Side-chain requirements of a nanobody against a Fannyhessea vaginae protein

The site considered here, on a toxin glutamine deamidase domain-containing protein from Fannyhessea vaginae, poses a mixed chemical problem. Strands bearing small and nonpolar residues lie alongside segments rich in lysine and arginine, and a binder must cover the former while compensating any polar groups that it removes from water.

The target sequence is: MGAFRGAKTDVVGARTRKKAEENLVNKMKSYGEGSRAIVCVQWNGNASGHVFNAEYKNSKMFYRDAQTGKNVNIQHYLSMARPQSVGLVRTDNLRLSDRIRNFVTQTRR

The starting binder, a nanobody of 124 residues, is: EVQLLESGGGEVQPGGSLRLSCAASGFTFSNYFMSWYRQAPGKQREWVSIISPGGSTAYAESVKGRFTISRDNAKNTLYLQMSSLRAEDTAVYYCARMEFGFFEDDDDDYYDYWGQGTLVTVKP

This is the structural model for those sequences.
Amino acid sequence: MGAFRGAKTDVVGARTRKKAEENLVNKMKSYGEGSRAIVCVQWNGNASGHVFNAEYKNSKMFYRDAQTGKNVNIQHYLSMARPQSVGLVRTDNLRLSDRIRNFVTQTRR
Amino acid sequence: EVQLLESGGGEVQPGGSLRLSCAASGFTFSNYFMSWYRQAPGKQREWVSIISPGGSTAYAESVKGRFTISRDNAKNTLYLQMSSLRAEDTAVYYCARMEFGFFEDDDDDYYDYWGQGTLVTVKP
């Protein structure tokens, strides 16, 4: 019995770093005021990547390193990342996404 | 074929510890973000922790300081070390391979992959 396909993580990557940031901001806005998520980026390189916090509050984005709590310069992080490989894991309790609620197999071959 | 097999679940007293394992095969394990999720009876599945290919980690607030995610890329195995267990930690725990690949649109063929889960019961 192999692994099951489940809920799809929100992917906000794009061909350019500017568009990836725009997609990230727009996705967080769609979650609503006070939303929080873990941003997942792959660095340029096959064996590496990073996670950090994002919050949408007062119509602004805030990014912080998950361990140190220091502010993250999102343009700097995206300059080092593969802009096509950016994902979000929602962490707030404002509203559960249907994508997170359903961990059933979806057949895609 | 992608395979994810969780193990290490069982019954434990409050305050106890367990280590969950997830044996992975059918893909290059070291290239993927990996997560743990859990689902308690009557509740929606919730995210617990994530680890990047390079070892960067994040945790849900409910488990910070008590749970530690780790990976052994040589053994293709993901771990969750759980300590100070509480009744509310009772759940089926799922290993997940996260997909963040390139997409032309939101209806791409990529999905997160999940194991069948391992049950953790913290006795009252």
């Amino acid at each position: 019995m192999g692994a099951f396909r489940g809920a799809k993580t929100d992917v906000v990557g794009a061909r350019t770093r500017k568009k990836a940031e725009e997609n990230l901001v727009n996705k967080m806005k769609s979650y609503g005021e006070g939303s929080r998520a873990i941003v997942c980026v792959q660095w340029n390189g096959n064996a590496s990547g990073h996670v950090f916090n994002a919050e949408y509050k007062n119509s602004k984005m805030f990014y912080r390193d998950a361990q140190t709590g220091k502010n993250v310069n999102i343009q700097h992080y995206l300059s080092m990342a593969r802009p096509q490989s950016v994902g979000l894991v929602r962490t707030d309790n404002l509203r559960l996404s249907d994508r997170i609620r359903n961990f059933v197999t979806q057949t895609r071959r | 074929e992608v395979q994810l097999l969780e193990s290490g679940g069982g019954e434990v007293q409050p305050g106890g510890s367990l280590r969950l394992s997830c044996a992975a095969s059918g893909f290059t394990f070291s290239n993927y973000f990996m997560s743990w999720y859990r689902q308690a009876p009557g509740k929606q599945r919730e995210w617990v922790s994530i680890i990047s290919p390079g070892g960067s980690t994040a945790y849900a607030e409910s488990v910070k300081g008590r749970f530690t995610i780790s990976r052994d890329n040589a053994k293709n195995t993901l771990y969750l070390q759980m300590s100070s267990l509480r009744a509310e930690d009772t759940a089926v725990y799922y290993c997940a391979r996260m997909e963040f690949g390139f997409f032309e649109d939101d209806d791409d063929d990529y999905y997160d992959y999940w194991g069948q889960g391992t049950l953790v019961t913290v006795k009252p």

Residues are numbered sequentially along each chain, not by an antibody scheme. All structures and binding outcomes here are computed predictions, with no experimental measurements behind them. Each variant is made from, and compared with, the best design so far, termed the baseline.

The D107Q mutation removes a charge from CDR3, where Asp107 only grazes target Lys8. For this variant, we would expect binding on par with the baseline, which stays unchanged. Gln107 makes no steady target contact, suggesting that this side chain contributes little.

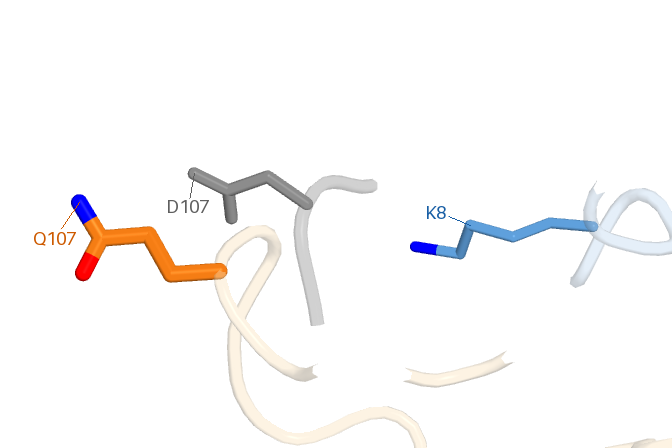
D107Q is shown near target Lys8, with the old side chain in gray, the new one in orange and the target in blue. These views use one predicted model apiece and draw its polar contacts as dashes; some don't hold up in repeat predictions, and the text doesn't count them.

In M98F, the residue replaced is Met98 of CDR3, which lightly touches target Thr9 and Val89. With this mutation, the target is predicted to find the nanobody a far tighter partner, and the variant becomes the baseline. Phe98 lies against target Cys40, Gly87, Leu88 and Val89, while binder Phe100 trades target Thr9 for Val86 and binder Glu104 gains a salt bridge to target Arg15. The flat ring probably fills space over the strands that methionine leaves open.

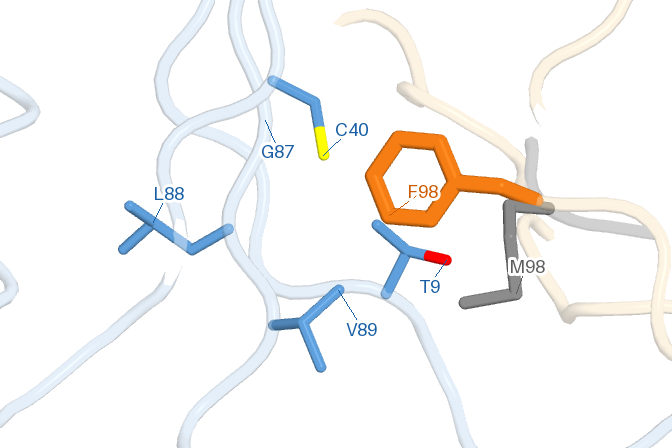
M98F is shown with target Thr9, Cys40, Gly87, Leu88 and Val89.

F33L alters CDR1, where Phe33 rests on target Cys40, Val41, Gly49 and Val51. In this mutant, predicted binding is greatly diminished, so Phe33 stays. No reliable bound arrangement emerges, leaving only the inference that leucine, although nonpolar, cannot cover the patch as the ring does.

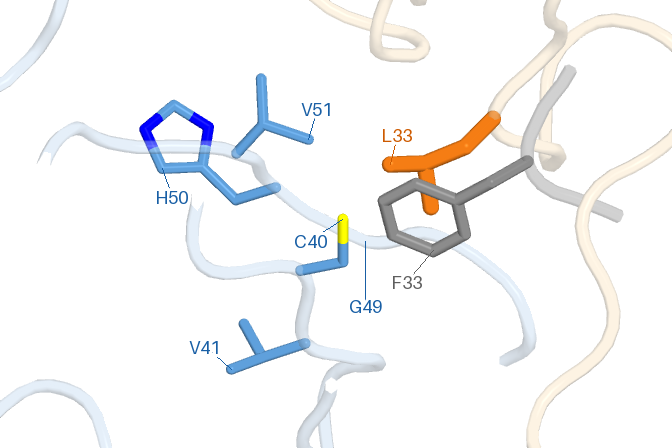
F33L is shown with target Cys40, Val41, Gly49, His50 and Val51.

F103N places a polar amide in CDR3, where binder Phe103 brushes target Val11 and Gly13. The mutation is expected to improve binding and is carried forward. Asn103 hydrogen-bonds to the backbone of target Val11, pairs its own backbone with that of Gly13, and fits against Val11, Val12 and Asn23. Binder Asp112 also gains contact with target Lys8. This target loop seems better served by a compact hydrogen-bonding partner than by nonpolar bulk.

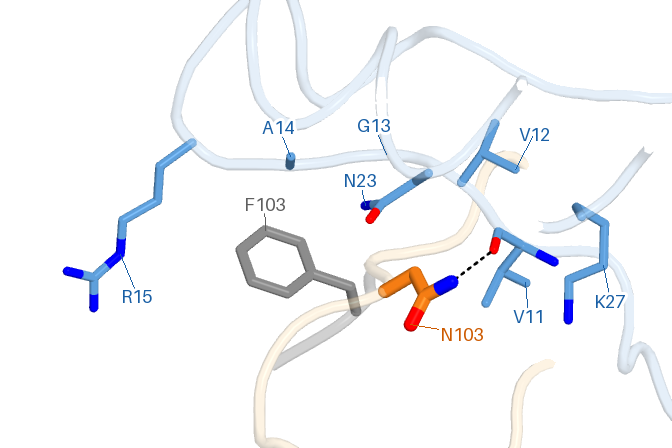
F103N is shown with target Val11 through Arg15, Asn23 and Lys27.

Y111K replaces Tyr111 of CDR3, which lies along target Arg5, Gly6 and Ala7. According to the prediction, it makes the binder far worse at holding the target, and it is not kept. Lys111 scarcely reaches target Ala7, and binder Asn103 loses its hold on target Val11 and Val12. Loss of the ring may unsettle CDR3, and a positive charge near target Arg5 could add to the cost.

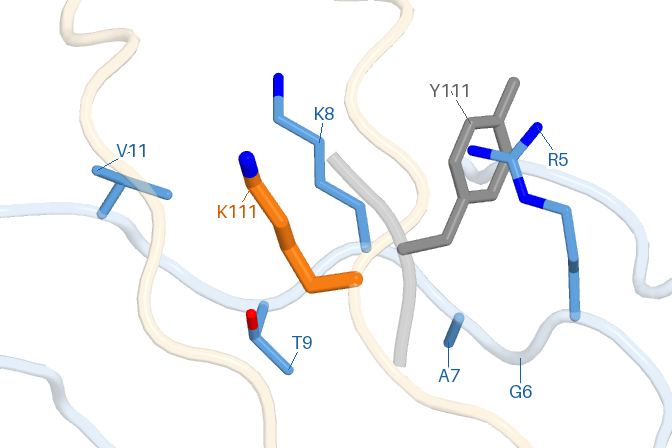
Y111K is shown with target Arg5 through Thr9 and Val11.

S56T adds a methyl group to Ser56 of CDR2, which touches target His50 and hydrogen-bonds to it and to the backbone of target Val51. We would expect binding about equal to that of the baseline, which is retained. Thr56 still touches His50 but lacks the hydrogen bonds, and binder Ser52 loses its bond to target Gly49. The contacts do not explain why these losses are tolerated.

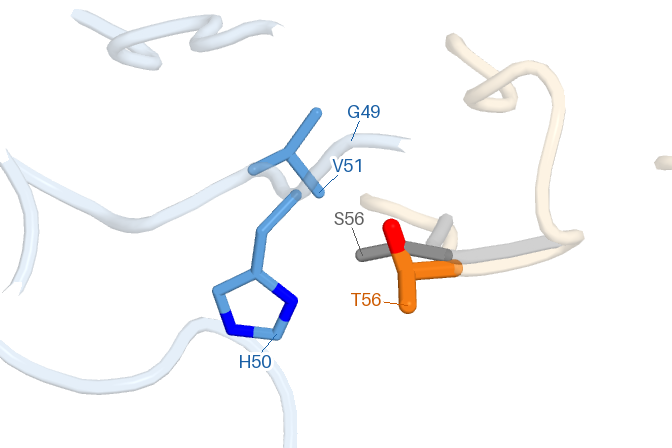
S56T is shown with target Gly49, His50 and Val51.

Y111N puts a small, neutral residue in place of the tyrosine lying along target Arg5 to Ala7. The target is predicted to find this variant a much looser partner, so Tyr111 remains. Asn111 contacts only target Ala7, and binder Asn103 again lets go of target Val11 and Val12. Since neutral and charged replacements both fare badly, the missing ring is the likelier common cause.

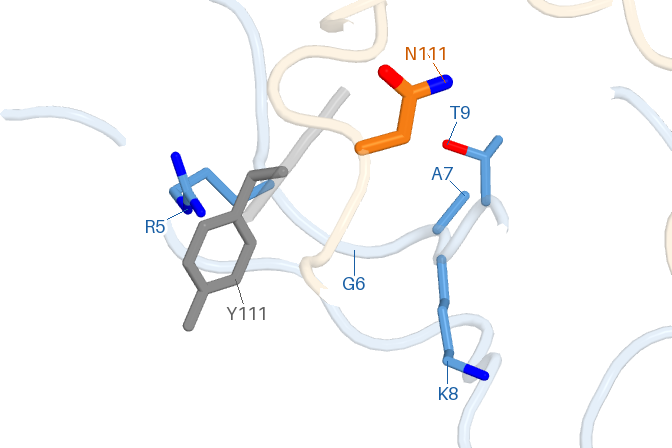
Y111N is shown with target Arg5 through Thr9.

F100Y adds a hydroxyl to Phe100 of CDR3, which sits against target Cys40, Gln42, Ser85, Val86 and Gly87. Computed binding is sharply diminished, and the mutant is set aside. Its position on the target cannot be assigned with confidence; plausibly, the hydroxyl finds neither room nor a hydrogen-bonding partner.

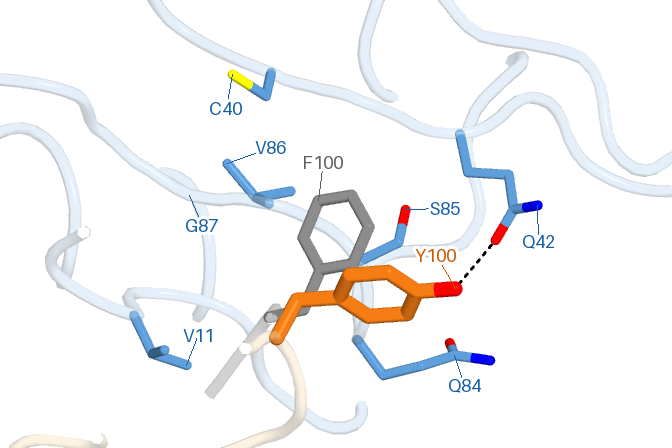
F100Y is shown with target Val11, Cys40, Gln42 and Gln84 through Gly87.

F100A instead removes the ring from that same patch. This is expected to impair binding severely, and Phe100 is retained. Ala100 only skims target Val11, Ser85 and Gly87. Binder Phe33 and Pro53 lose contact with target Gly49 and Ala47, respectively, and the backbone of binder Glu99 loses its bond to target Lys8. Together, the two variants suggest a space closely matched to phenylalanine.

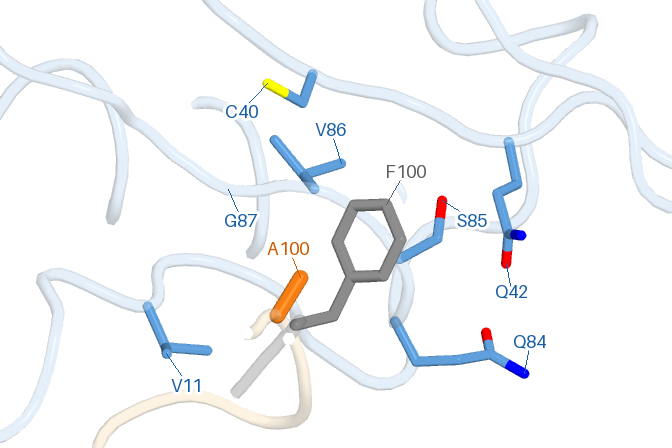
F100A is shown with target Val11, Cys40, Gln42 and Gln84 through Gly87.

P53L changes Pro53 of CDR2, which abuts target Ala47. By the prediction, the binder becomes far worse at holding the target, and the baseline stands. Leu53 reaches target Gln42, Ala47 and Ser48, and binder Asp105 and Asp109 gain salt bridges to target Arg15 and Lys8, respectively. However, binder Glu99 and Asn103 lose their hydrogen bonds to target Lys8 and Val11. The larger residue may shift the whole binder, so added contacts need not mean a better fit.

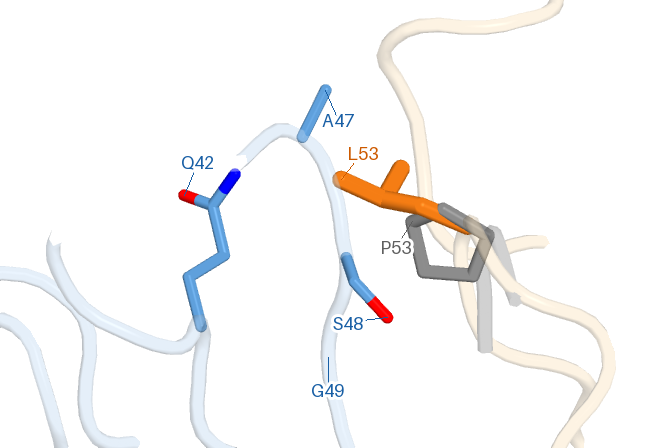
P53L is shown with target Gln42, Ala47, Ser48 and Gly49.

P53W replaces the same proline, beside target Ala47, with a bulky indole. We would expect binding much weaker than the baseline's, so Pro53 stays. No dependable complex is obtained, but both substitutions are consistent with a need for proline's compactness or its constraint on the backbone.

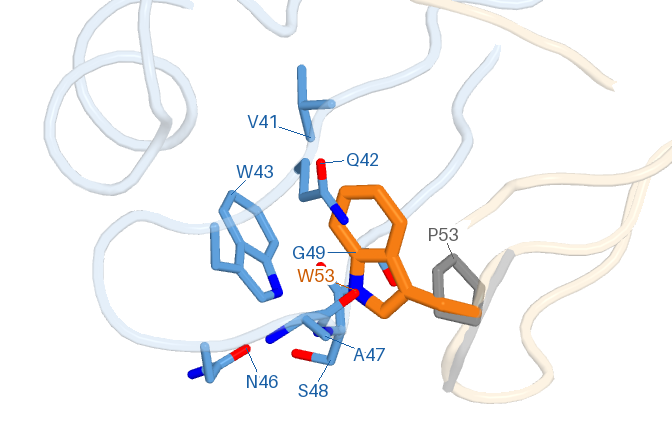
P53W is laid onto the earlier design's pose, with target Val41 through Trp43 and Asn46 through Gly49.

I50N makes a polar residue of Ile50 in CDR2, which is in marginal contact with target Ile38, Cys40, Val51 and Val89. If it is introduced, the target is predicted to find the nanobody a far looser partner, and it is not adopted. The modelled placement is uncertain. Burying an amide among nonpolar residues is probably costly, and isoleucine may also support neighbouring binder side chains.

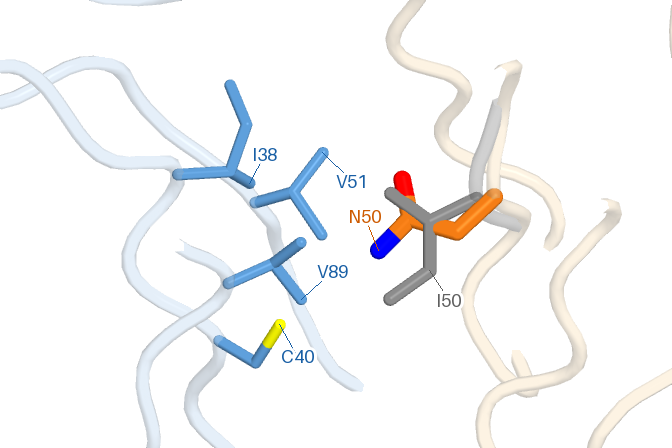
I50N is laid onto the earlier design's pose, with target Ile38, Cys40, Val51 and Val89.

Y110G removes the side chain of Tyr110 in CDR3, a residue that leans on target Val11 and shares a backbone hydrogen bond with target Lys8. In this mutant, predicted binding is enhanced, and it becomes the baseline. Gly110 keeps the backbone bond, while binder Asp108 gains contact with target Thr9 and a salt bridge to target Lys27. Glycine's small size or flexibility may let the loop settle into this arrangement.

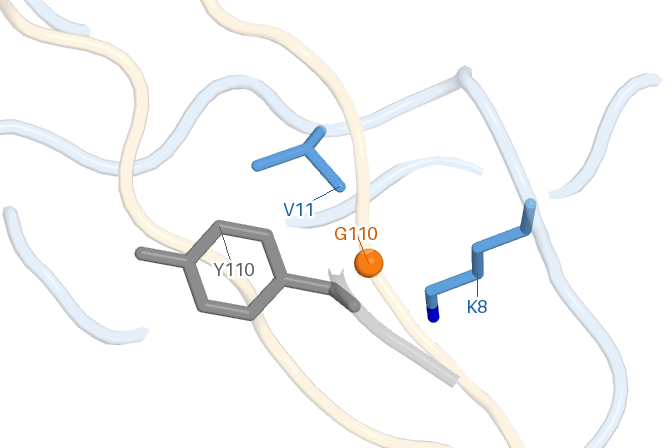
Y110G is shown with target Lys8 and Val11.

E104D shortens Glu104 of CDR3, which lies against target Ala14 and Arg15, forming a salt bridge with the arginine and a hydrogen bond to its backbone. The mutation is expected to impair binding and is dropped. Asp104 keeps only the salt bridge. Binder Trp114 gains packing against target Phe4, but binder Ser52 and Asp108 lose theirs against target Gly49 and Thr9. Glutamate's reach appears to matter as well as its charge.

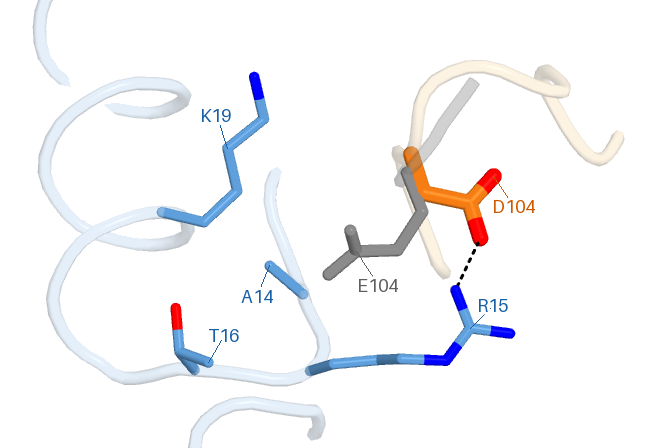
E104D is shown with target Ala14, Arg15, Thr16 and Lys19.

D112S neutralises Asp112 of CDR3, which pairs backbones with target Gly6 and rests on target Lys8 in a salt bridge. According to the prediction, the binder holds the target far less well, so Asp112 is kept. Ser112 preserves only the backbone bond. Binder Glu99 shifts its hydrogen bond from target Lys8 to Thr9, and binder Asn103 loses its bond to target Val11. New contacts, including a salt bridge from binder Asp108 to target Arg5, apparently cannot replace the anchor at Lys8.

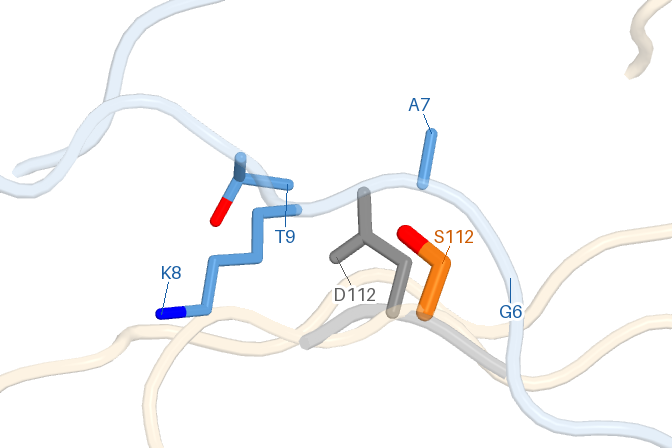
D112S is shown with target Gly6 through Thr9.

G101T adds a branched side chain at Gly101 of CDR3, whose backbone hydrogen-bonds to that of target Gly13. For this variant we would expect far weaker binding, and the baseline is unchanged. Thr101 bonds to target Ser85 instead, while binder Phe102 parts from target Arg15 and binder Asn103 from target Val11. Glycine probably permits a close approach or a turn that threonine obstructs.

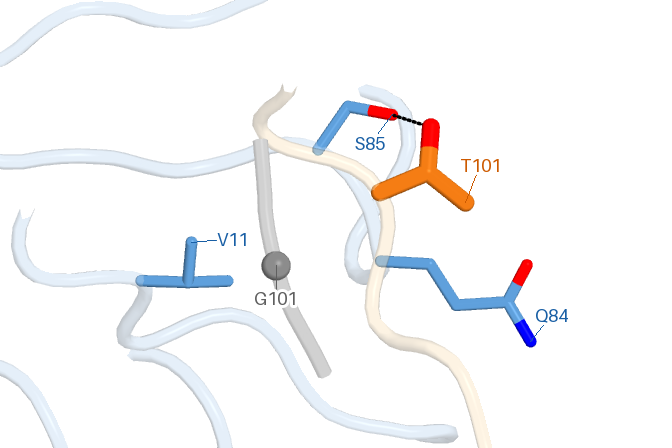
G101T is shown with target Val11, Gln84 and Ser85.

D112R reverses the charge of the aspartate that engages target Gly6 and Lys8. The target is predicted to find this variant a much looser partner, and it is not retained. Arg112 merely grazes target Phe4, binder Val2 loses its packing against target Ala3, and binder Glu99 and Gly101 lose their bonds to target Lys8 and Gly13. As with serine, the missing salt bridge is a likely cause, perhaps compounded here by bulk and repulsion.

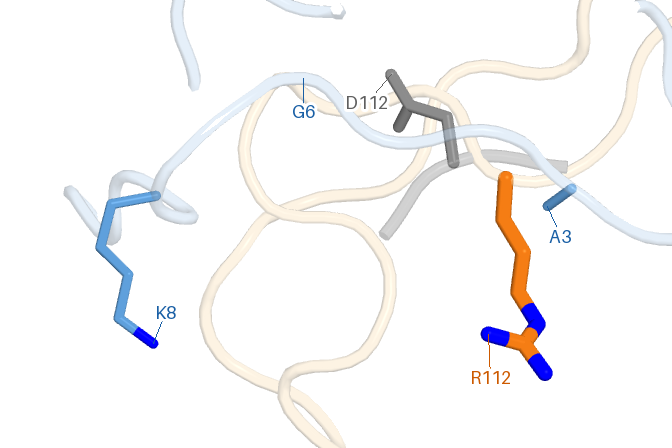
D112R is shown with target Ala3, Gly6 and Lys8.

The best design overall carries M98F, F103N and Y110G. Its interface is modelled with confidence, and it is predicted to bind far better than the starting nanobody.

Its sequence is: EVQLLESGGGEVQPGGSLRLSCAASGFTFSNYFMSWYRQAPGKQREWVSIISPGGSTAYAESVKGRFTISRDNAKNTLYLQMSSLRAEDTAVYYCARFEFGFNEDDDDDGYDYWGQGTLVTVKP

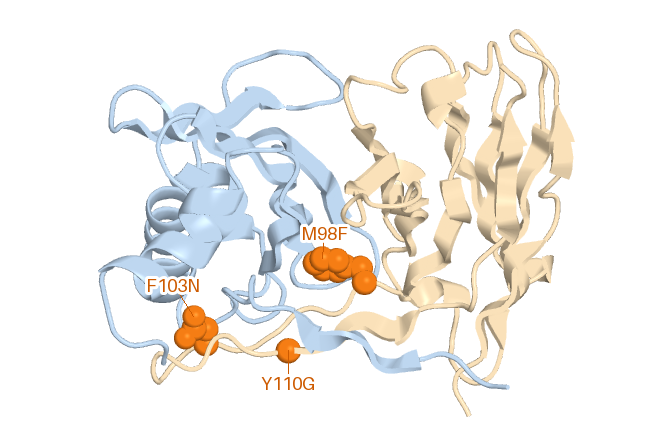
The final complex is shown with the target in pale blue, the binder in pale orange and the side chains that differ from the start as orange spheres.

The predictions favor a binder that covers the strands around target Cys40 with phenylalanines at positions 33, 98 and 100, supported by a nonpolar Ile50 and a compact Pro53. Along target Arg5 to Lys8, they favor an aromatic residue at binder position 111, an aspartate at 112 and glycine over tyrosine at 110. Against the target loop from Val11 to Arg15, they favor binder Gly101, a hydrogen-bonding Asn103 and the full length of Glu104. Binder positions 56 and 107 tolerate the modest changes tried. The changes to avoid are shrinking the side chains at 33, 100 or 111, adding polarity at 50 or 100, adding bulk at 53 or 101, shortening the acid at 104, and removing the negative charge that faces target Lys8 from position 112.